Minibinder design against a bacterial stress responsive alpha-beta barrel domain protein

Target sequence: MFVHTVFFWLKHPENQADRDALRAGLESLKGINDITTAYIGVPADTRRPVIDHSYDFSLTFVFGDKDAHDRYQIHPVHLEFVSECSHLWERVQVYDAVS

Starting binder: SLSRKEKDRLEQQIETLAPMFMDFNEKANELKEKIEKAKKNAKSDEDKKEIKKMEKVLKKLKKVIKMLLQMISAKMNRLQ

Folding the sequences together gives this model.
Amino acid sequence: MFVHTVFFWLKHPENQADRDALRAGLESLKGINDITTAYIGVPADTRRPVIDHSYDFSLTFVFGDKDAHDRYQIHPVHLEFVSECSHLWERVQVYDAVS
Amino acid sequence: SLSRKEKDRLEQQIETLAPMFMDFNEKANELKEKIEKAKKNAKSDEDKKEIKKMEKVLKKLKKVIKMLLQMISAKMNRLQ
Repeated sequence: MFVHTVFFWLKHPENQADRDALRAGLESLKGINDITTAYIGVPADTRRPVIDHSYDFSLTFVFGDKDAHDRYQIHPVHLEFVSECSHLWERVQVYDAVS
Repeated sequence: SLSRKEKDRLEQQIETLAPMFMDFNEKANELKEKIEKAKKNAKSDEDKKEIKKMEKVLKKLKKVIKMLLQMISAKMNRLQ
């Protein structure tokens, strides 16, 4: 399996309209067929020194293999999401893992 | 009912177009931020004229981005 995990930091994290727009954009990605498992989240209410809770949204998408992930990256729905939403965040961090 | 050669051609075209889309999108976001900062600081007619020039460029960038997305979408639909 290929596990694609992304964390987003908003430019204006207190702006509710921006939060709503990014969440709606992230949820729209769930319709892409190559995604076998999808989670969109916010930081949990956990606090330990090793926990980074500084992000605003998390995305975890599971794919059958790297080829499915690569098709997702160029899928028109994903490209439209980037076009409409990328102005909302100041930082993204990606972690890609295989099992 | 596309041939393997036609499918390969469409896939290569998408792989060429997708990075172009991403690059233009990044440039449009940078220009939008520059325009927003300029609007907050605008004091003179020269400042306002420069903002209008930047807005015209942004409109052209958005048109190119939309065209690229339409091209990629059409090619992806043919592969299905």

All structures and changes in binding described here were predicted by computation, and none was measured.

1. The first candidate carried S73→R in binder helix 2, where the serine had rested against target P76. Predicted affinity was essentially unchanged, so the starting design remained the parent. The arginine kept the P76 contact and added a salt bridge to target E80, but that pairing brought no clear benefit in this setting.

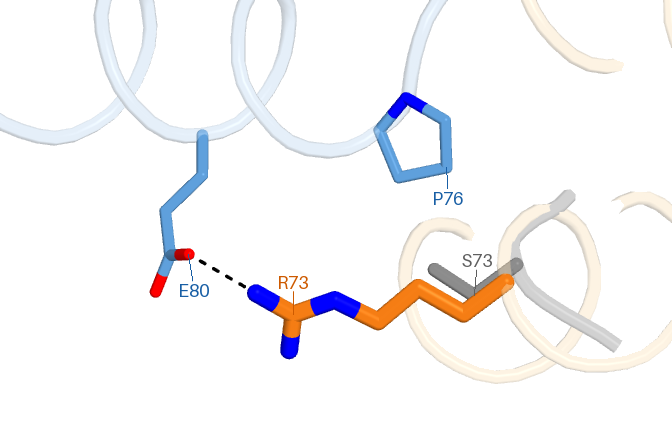
S73→R beside target P76 and E80, with the old side chain gray, the new one orange and target residues blue. These views use one predicted model apiece and draw its polar contacts as dashes; the text follows the consensus of the predictions, so the two can differ.

2. S73→H and M76→V were made together in helix 2, replacing residues that both touched target P76. The pair was computed to be unfavorable and was dropped. The binder could not be placed reliably on the target, which left no contacts to interpret and no way to tell which change mattered.

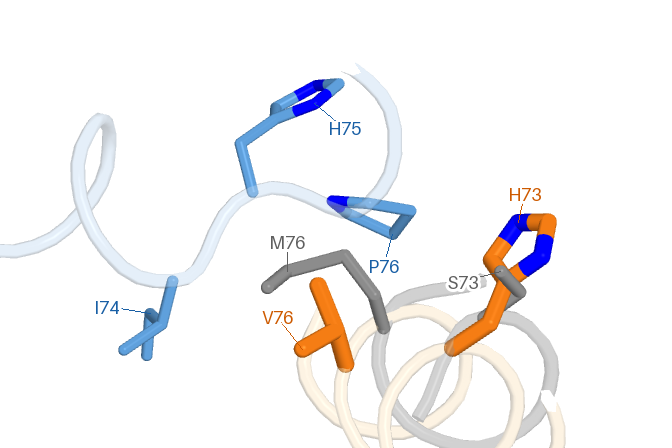
S73→H and M76→V with target I74, H75 and P76.

3. In helix 1, E33→D shortened an acidic side chain that formed a salt bridge with K11, in a target loop. Predicted affinity rose, and this candidate became the parent. The aspartate preserved the bridge, while binder N25 gained contact with target V82 and binder K32 with target H87. The shorter link may have let this stretch of helix settle closer to the target.

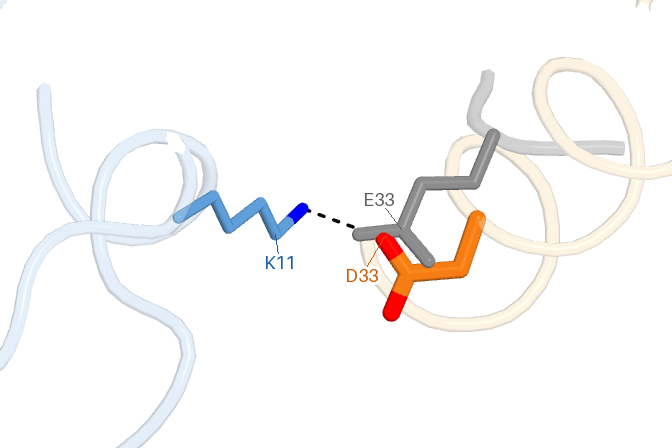
E33→D with target K11.

4. M76→Y put an aromatic ring in helix 2 where methionine had lain against target P76. The change was computed to be strongly favorable and was carried forward. The tyrosine packed against both H75 and P76 of the target, although binder A18 lost contact with target I74. A broad, rigid ring probably covered this junction of loop and helix better than a flexible methionine.

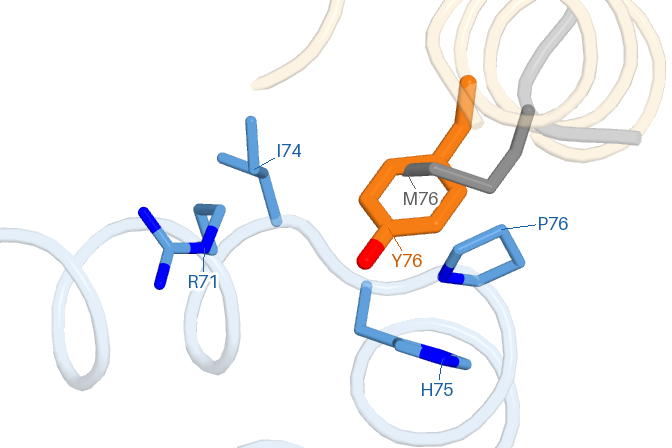
M76→Y with target R71, I74, H75 and P76.

5. D33→K reversed the charge of the helix 1 residue paired with target K11. Predicted affinity fell, and the parent kept D33. The lysine found no lasting partner, as might be expected of a positive charge facing another. Binder A18 regained target I74 and binder Y76 formed a hydrogen bond to target H75, but these apparently did not make up for the salt bridge.

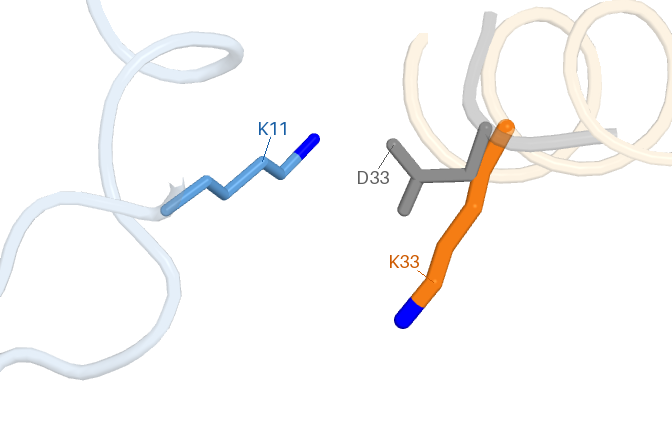
D33→K with target K11.

6. This candidate combined I72→R and Y76→F in helix 2. In the parent, I72 touched target L79, and Y76 covered target H75 and P76. Predicted affinity fell sharply, and neither change was kept. The binder adopted a different pose, in which neither new residue held a steady contact. Placing a charge against a leucine or removing the tyrosine hydroxyl could each have contributed.

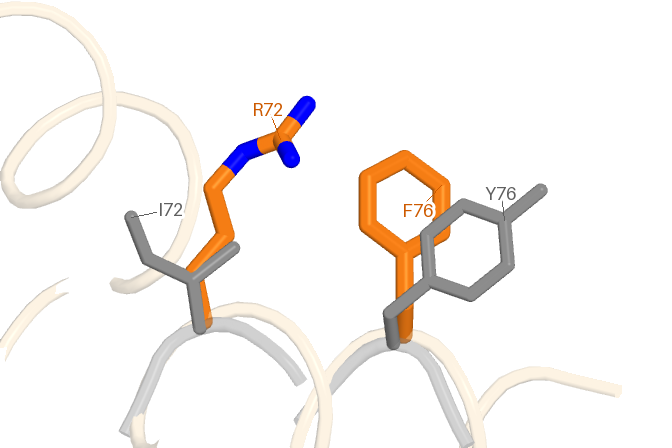
I72→R and Y76→F, with the old binder laid onto the new pose and no target residue near enough to draw.

7. F21→I replaced a helix 1 ring that lay against target L79 and S83. The change was computed to be roughly neutral, and the parent stood. The isoleucine reached L79 but not S83. Binder A18 and M22 picked up target I74 and L79, respectively, while binder L69 lost target P76. These gains and losses may have offset one another.

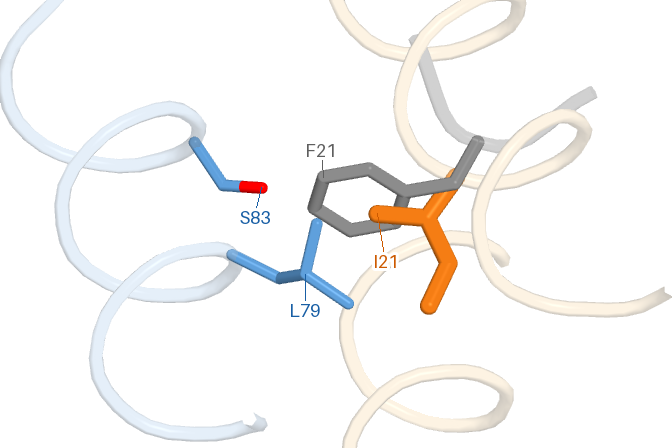
F21→I with target L79 and S83.

8. N25→Y altered a helix 1 asparagine that touched target V82 and hydrogen-bonded to target S86. It was computed to be strongly unfavorable and was discarded. No dependable pose emerged, so contacts could not explain the result. One possibility is that the ring was too bulky for a spot where a small amide had approached the target helix closely.

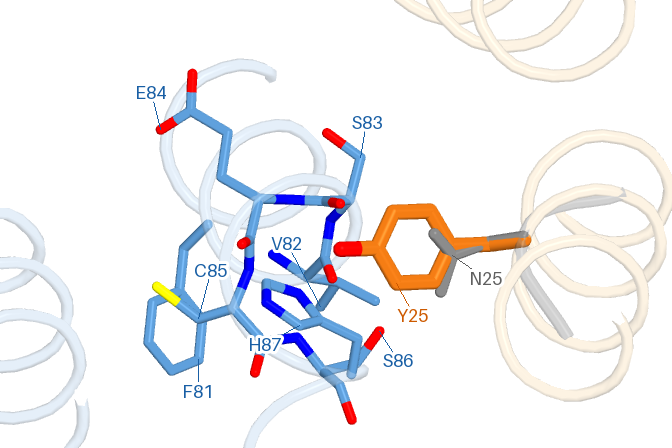
N25→Y laid onto the parent's pose, with target residues F81 through H87.

9. N29→S and K32→N shortened nearby residues on helix 1. Both had touched target H87, and N29 also hydrogen-bonded to target S86. Predicted affinity fell, leaving the parent in place. Neither replacement stayed in contact with the target, though binder A18 met target I74 and binder Y76 hydrogen-bonded to target H75. Lost reach toward S86 and H87 was a plausible cause, but the two changes were not separated.

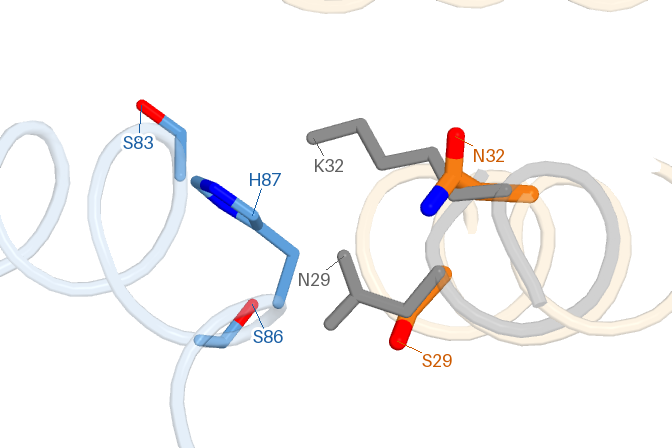
N29→S and K32→N with target S83, S86 and H87.

10. I72→T introduced a smaller, more polar side chain where helix 2 met target L79. This was computed to be unfavorable, so I72 stayed. The threonine still touched L79, and the pattern of contacts offered no explanation. Its reduced nonpolar surface probably made it a poorer partner for the leucine.

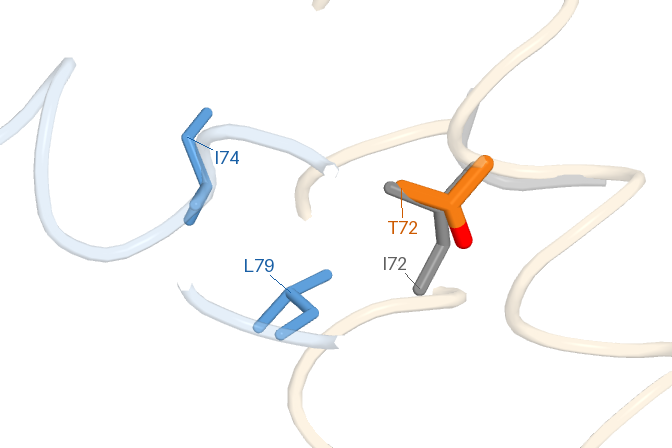
I72→T with target I74 and L79.

11. L69→W enlarged a helix 2 residue nestled against target P76, L79 and E80. Predicted affinity fell steeply, and the candidate was set aside. The tryptophan touched P76 and E80 and hydrogen-bonded to the P76 backbone, but lost L79. On helix 1, N25 traded its contacts with target V82 and S86 for a hydrogen bond to S83, and binder K32 left target H87. The large ring seems to have disturbed the seating of both helices.

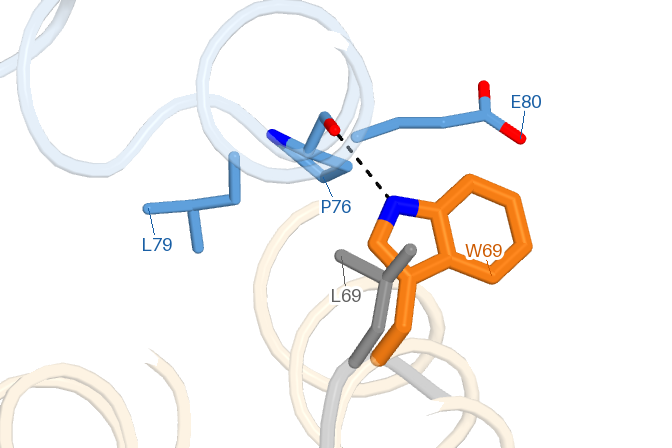
L69→W with target P76, L79 and E80.

12. I14→Y and N29→S were paired in helix 1, where I14 had touched target I74 and N29 had engaged target S86 and H87. The combination was computed to be strongly unfavorable and was not retained. The tyrosine stayed on I74 and hydrogen-bonded to its backbone, while the serine had no stable partner. Binder A18, M22 and Y76 gained contacts, but M22 and N25 both lost target V82, and N25 lost its bond to target S86. Either change may have helped draw helix 1 away from that end of the site.

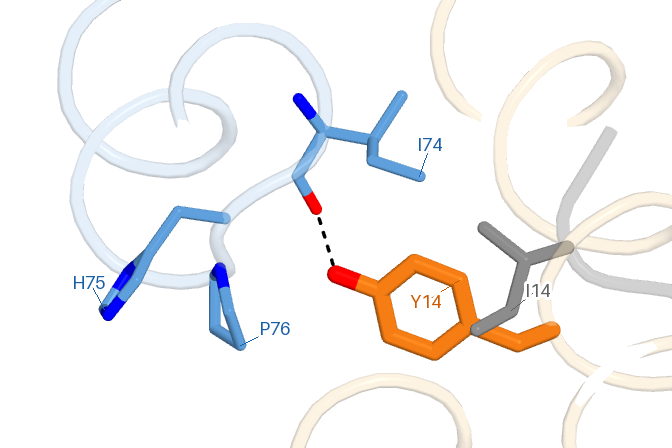
I14→Y with target I74, H75 and P76.

13. E36→D in helix 1 came with Y76→L in helix 2. The glutamate had only grazed target H12, whereas the tyrosine lay over target H75 and P76. There was a large fall in predicted affinity, and the parent was unchanged. The leucine still touched both residues, but the aspartate held no contact. Binder K32 lost target H87, and binder A18 gained target I74. Losing the aromatic surface was a plausible cost, although a share for E36→D could not be excluded.

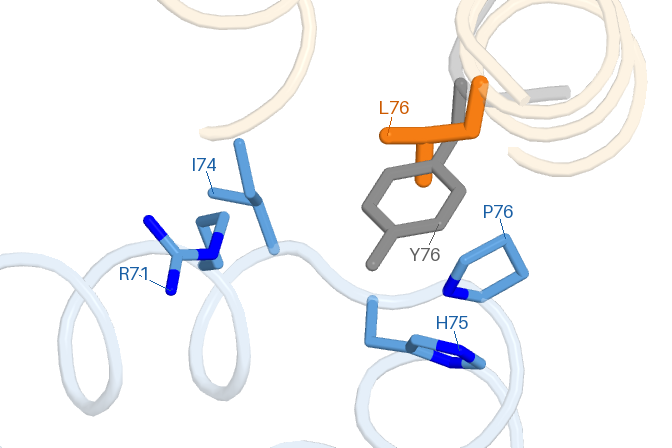
Y76→L with target R71, I74, H75 and P76.

14. S73→R was tried again, replacing the helix 2 serine against target P76 in a parent that now carried D33 and Y76. Predicted affinity rose, and R73 was adopted. As in candidate 1, the arginine touched P76 and formed a salt bridge with target E80. In addition, binder Y76 hydrogen-bonded to target H75, binder A18 met target I74, and target L79 gained binder M22 while losing binder L69. The intervening changes may have positioned the binder to profit from the bridge.

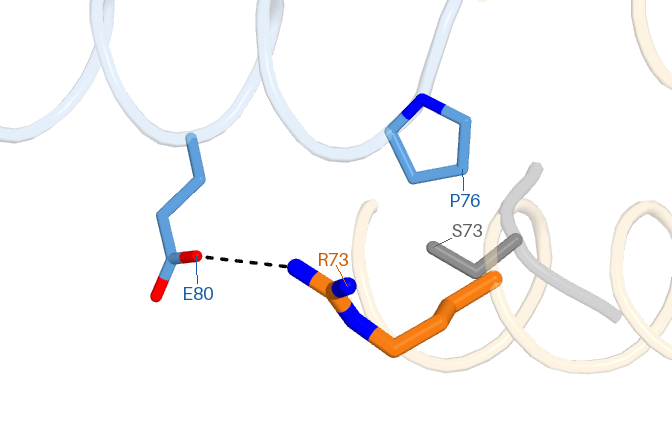
S73→R with target P76 and E80.

15. L69→Q placed a polar amide in helix 2 where leucine packed against target P76 and E80. The change was computed to be strongly unfavorable, and L69 was retained. The glutamine only brushed those residues. Taken with the tryptophan result, this suggested that the position needed both nonpolar character and moderate size.

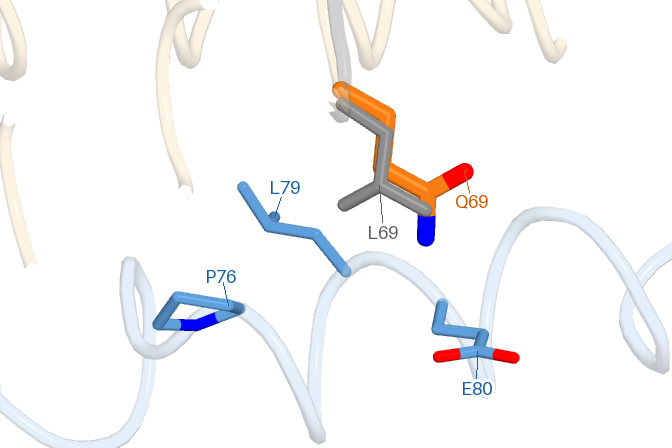
L69→Q with target P76, L79 and E80.

16. N25→F and R73→A changed one residue on each helix. N25 had touched target V82 and S83 and hydrogen-bonded to S86, while R73 lay on target P76 and paired with E80. Predicted affinity fell markedly, and both were dropped. The phenylalanine packed against V82, S83 and S86 without the hydrogen bond, and the alanine kept only P76. Binder F21 lost target S83, and binder M22 lost target L79 and V82. Both the missing polar links and crowding by the ring could have contributed.

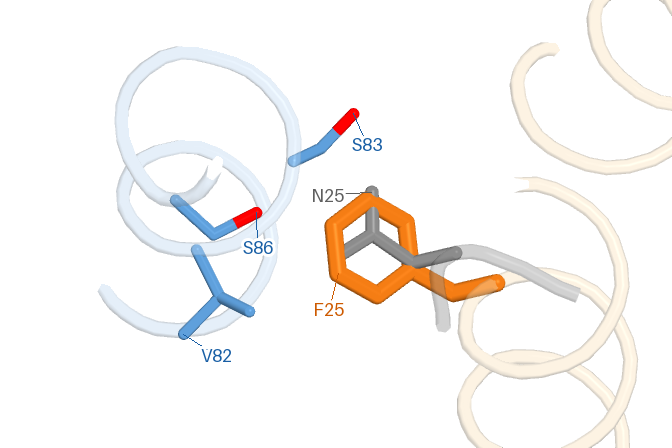
N25→F with target V82, S83 and S86.

17. E11→N removed a charge from a helix 1 position that had no persistent contact with the target. Predicted affinity stayed about level, and the change was not taken up. The asparagine made no lasting contact either, consistent with a position outside the interface.

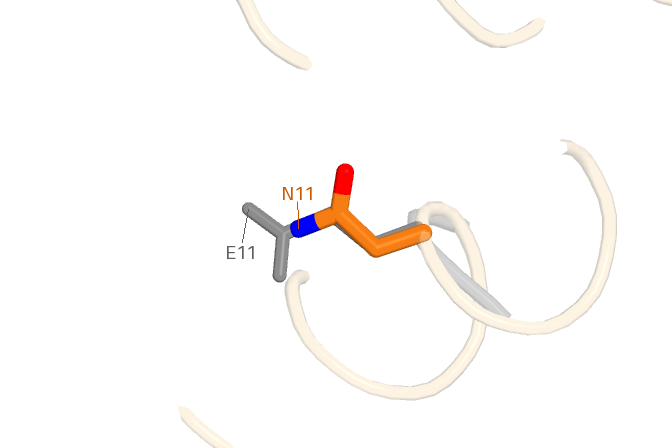
E11→N, with no target residue near enough to draw.

18. R73→H exchanged the helix 2 arginine that touched target P76 and bridged to target E80. This was computed to be strongly unfavorable, so the parent kept R73. The histidine stayed on P76 without the salt bridge, and binder L69 replaced M22 against target L79. Being shorter and mostly uncharged, histidine was probably a poor partner for E80.

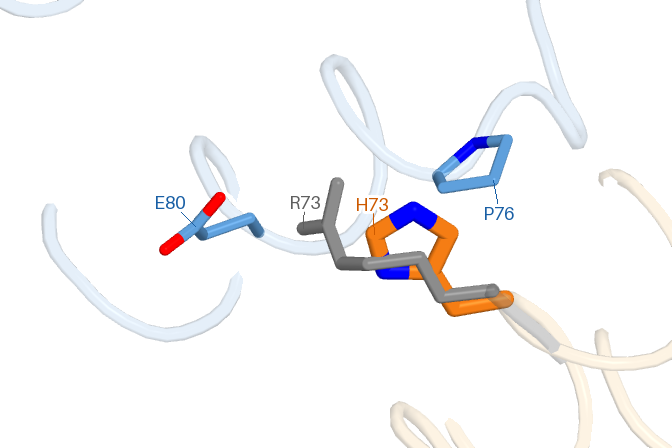
R73→H with target P76 and E80.

19. K32→G in helix 1 was combined with E46→G in helix 2. The lysine had rested on target H87, and the glutamate had no regular target contact. Predicted affinity rose, and both changes were kept. Neither glycine engaged the target, and binder M22 lost target L79, so these contacts did not explain the gain. Glycine usually loosens a helix and might have allowed a small adjustment, but neither change was tested alone.

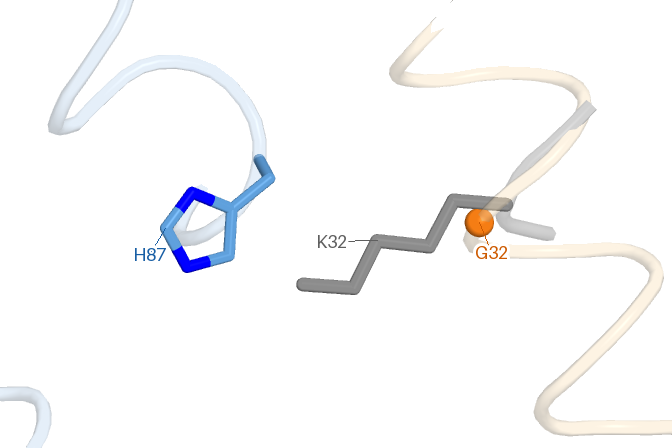
K32→G with target H87.

Candidate 19 was the best design overall, carrying K32→G, E33→D, E46→G, S73→R and M76→Y. Its predicted affinity was far above that of the starting binder, and its interface was modelled with confidence.

Final binder: SLSRKEKDRLEQQIETLAPMFMDFNEKANELGDKIEKAKKNAKSDGDKKEIKKMEKVLKKLKKVIKMLLQMIRAKYNRLQ

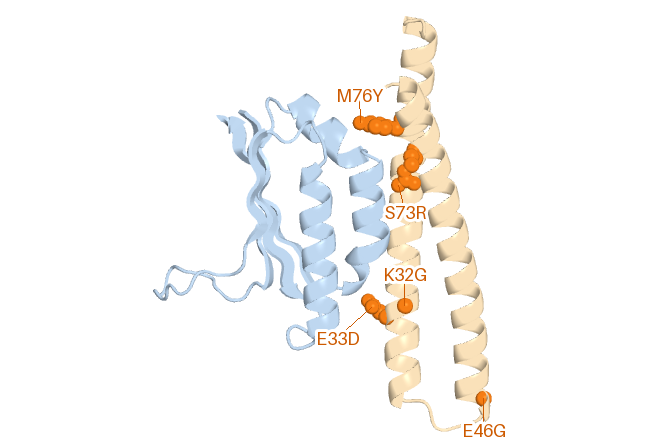
The final complex, with the target pale blue, the binder pale orange and side chains that differ from the start as orange spheres.

The predictions favored a nonpolar surface against target I74, P76, L79 and V82, supplied by binder I14, A18, F21, M22, L69 and I72. Leucine suited position 69 much better than tryptophan or glutamine, and isoleucine suited position 72 better than threonine, while position 21 tolerated isoleucine. Tyrosine at binder position 76, covering target H75 and P76, gave the only large predicted gain from a single change.

Around that surface, the predictions favored matched charges: aspartate at binder position 33 for target K11, and arginine at position 73 for target E80, though the arginine helped only once D33 and Y76 were present. They also favored keeping binder N25 and N29 as hydrogen-bond partners for target S86, although N29 was only ever changed alongside another residue. The changes to avoid were aromatic bulk at binder positions 25 and 69, polar side chains at 69 and 72, a positive charge at 33 and histidine at 73. An added hydrogen bond did not rescue predicted affinity when established contacts were lost elsewhere.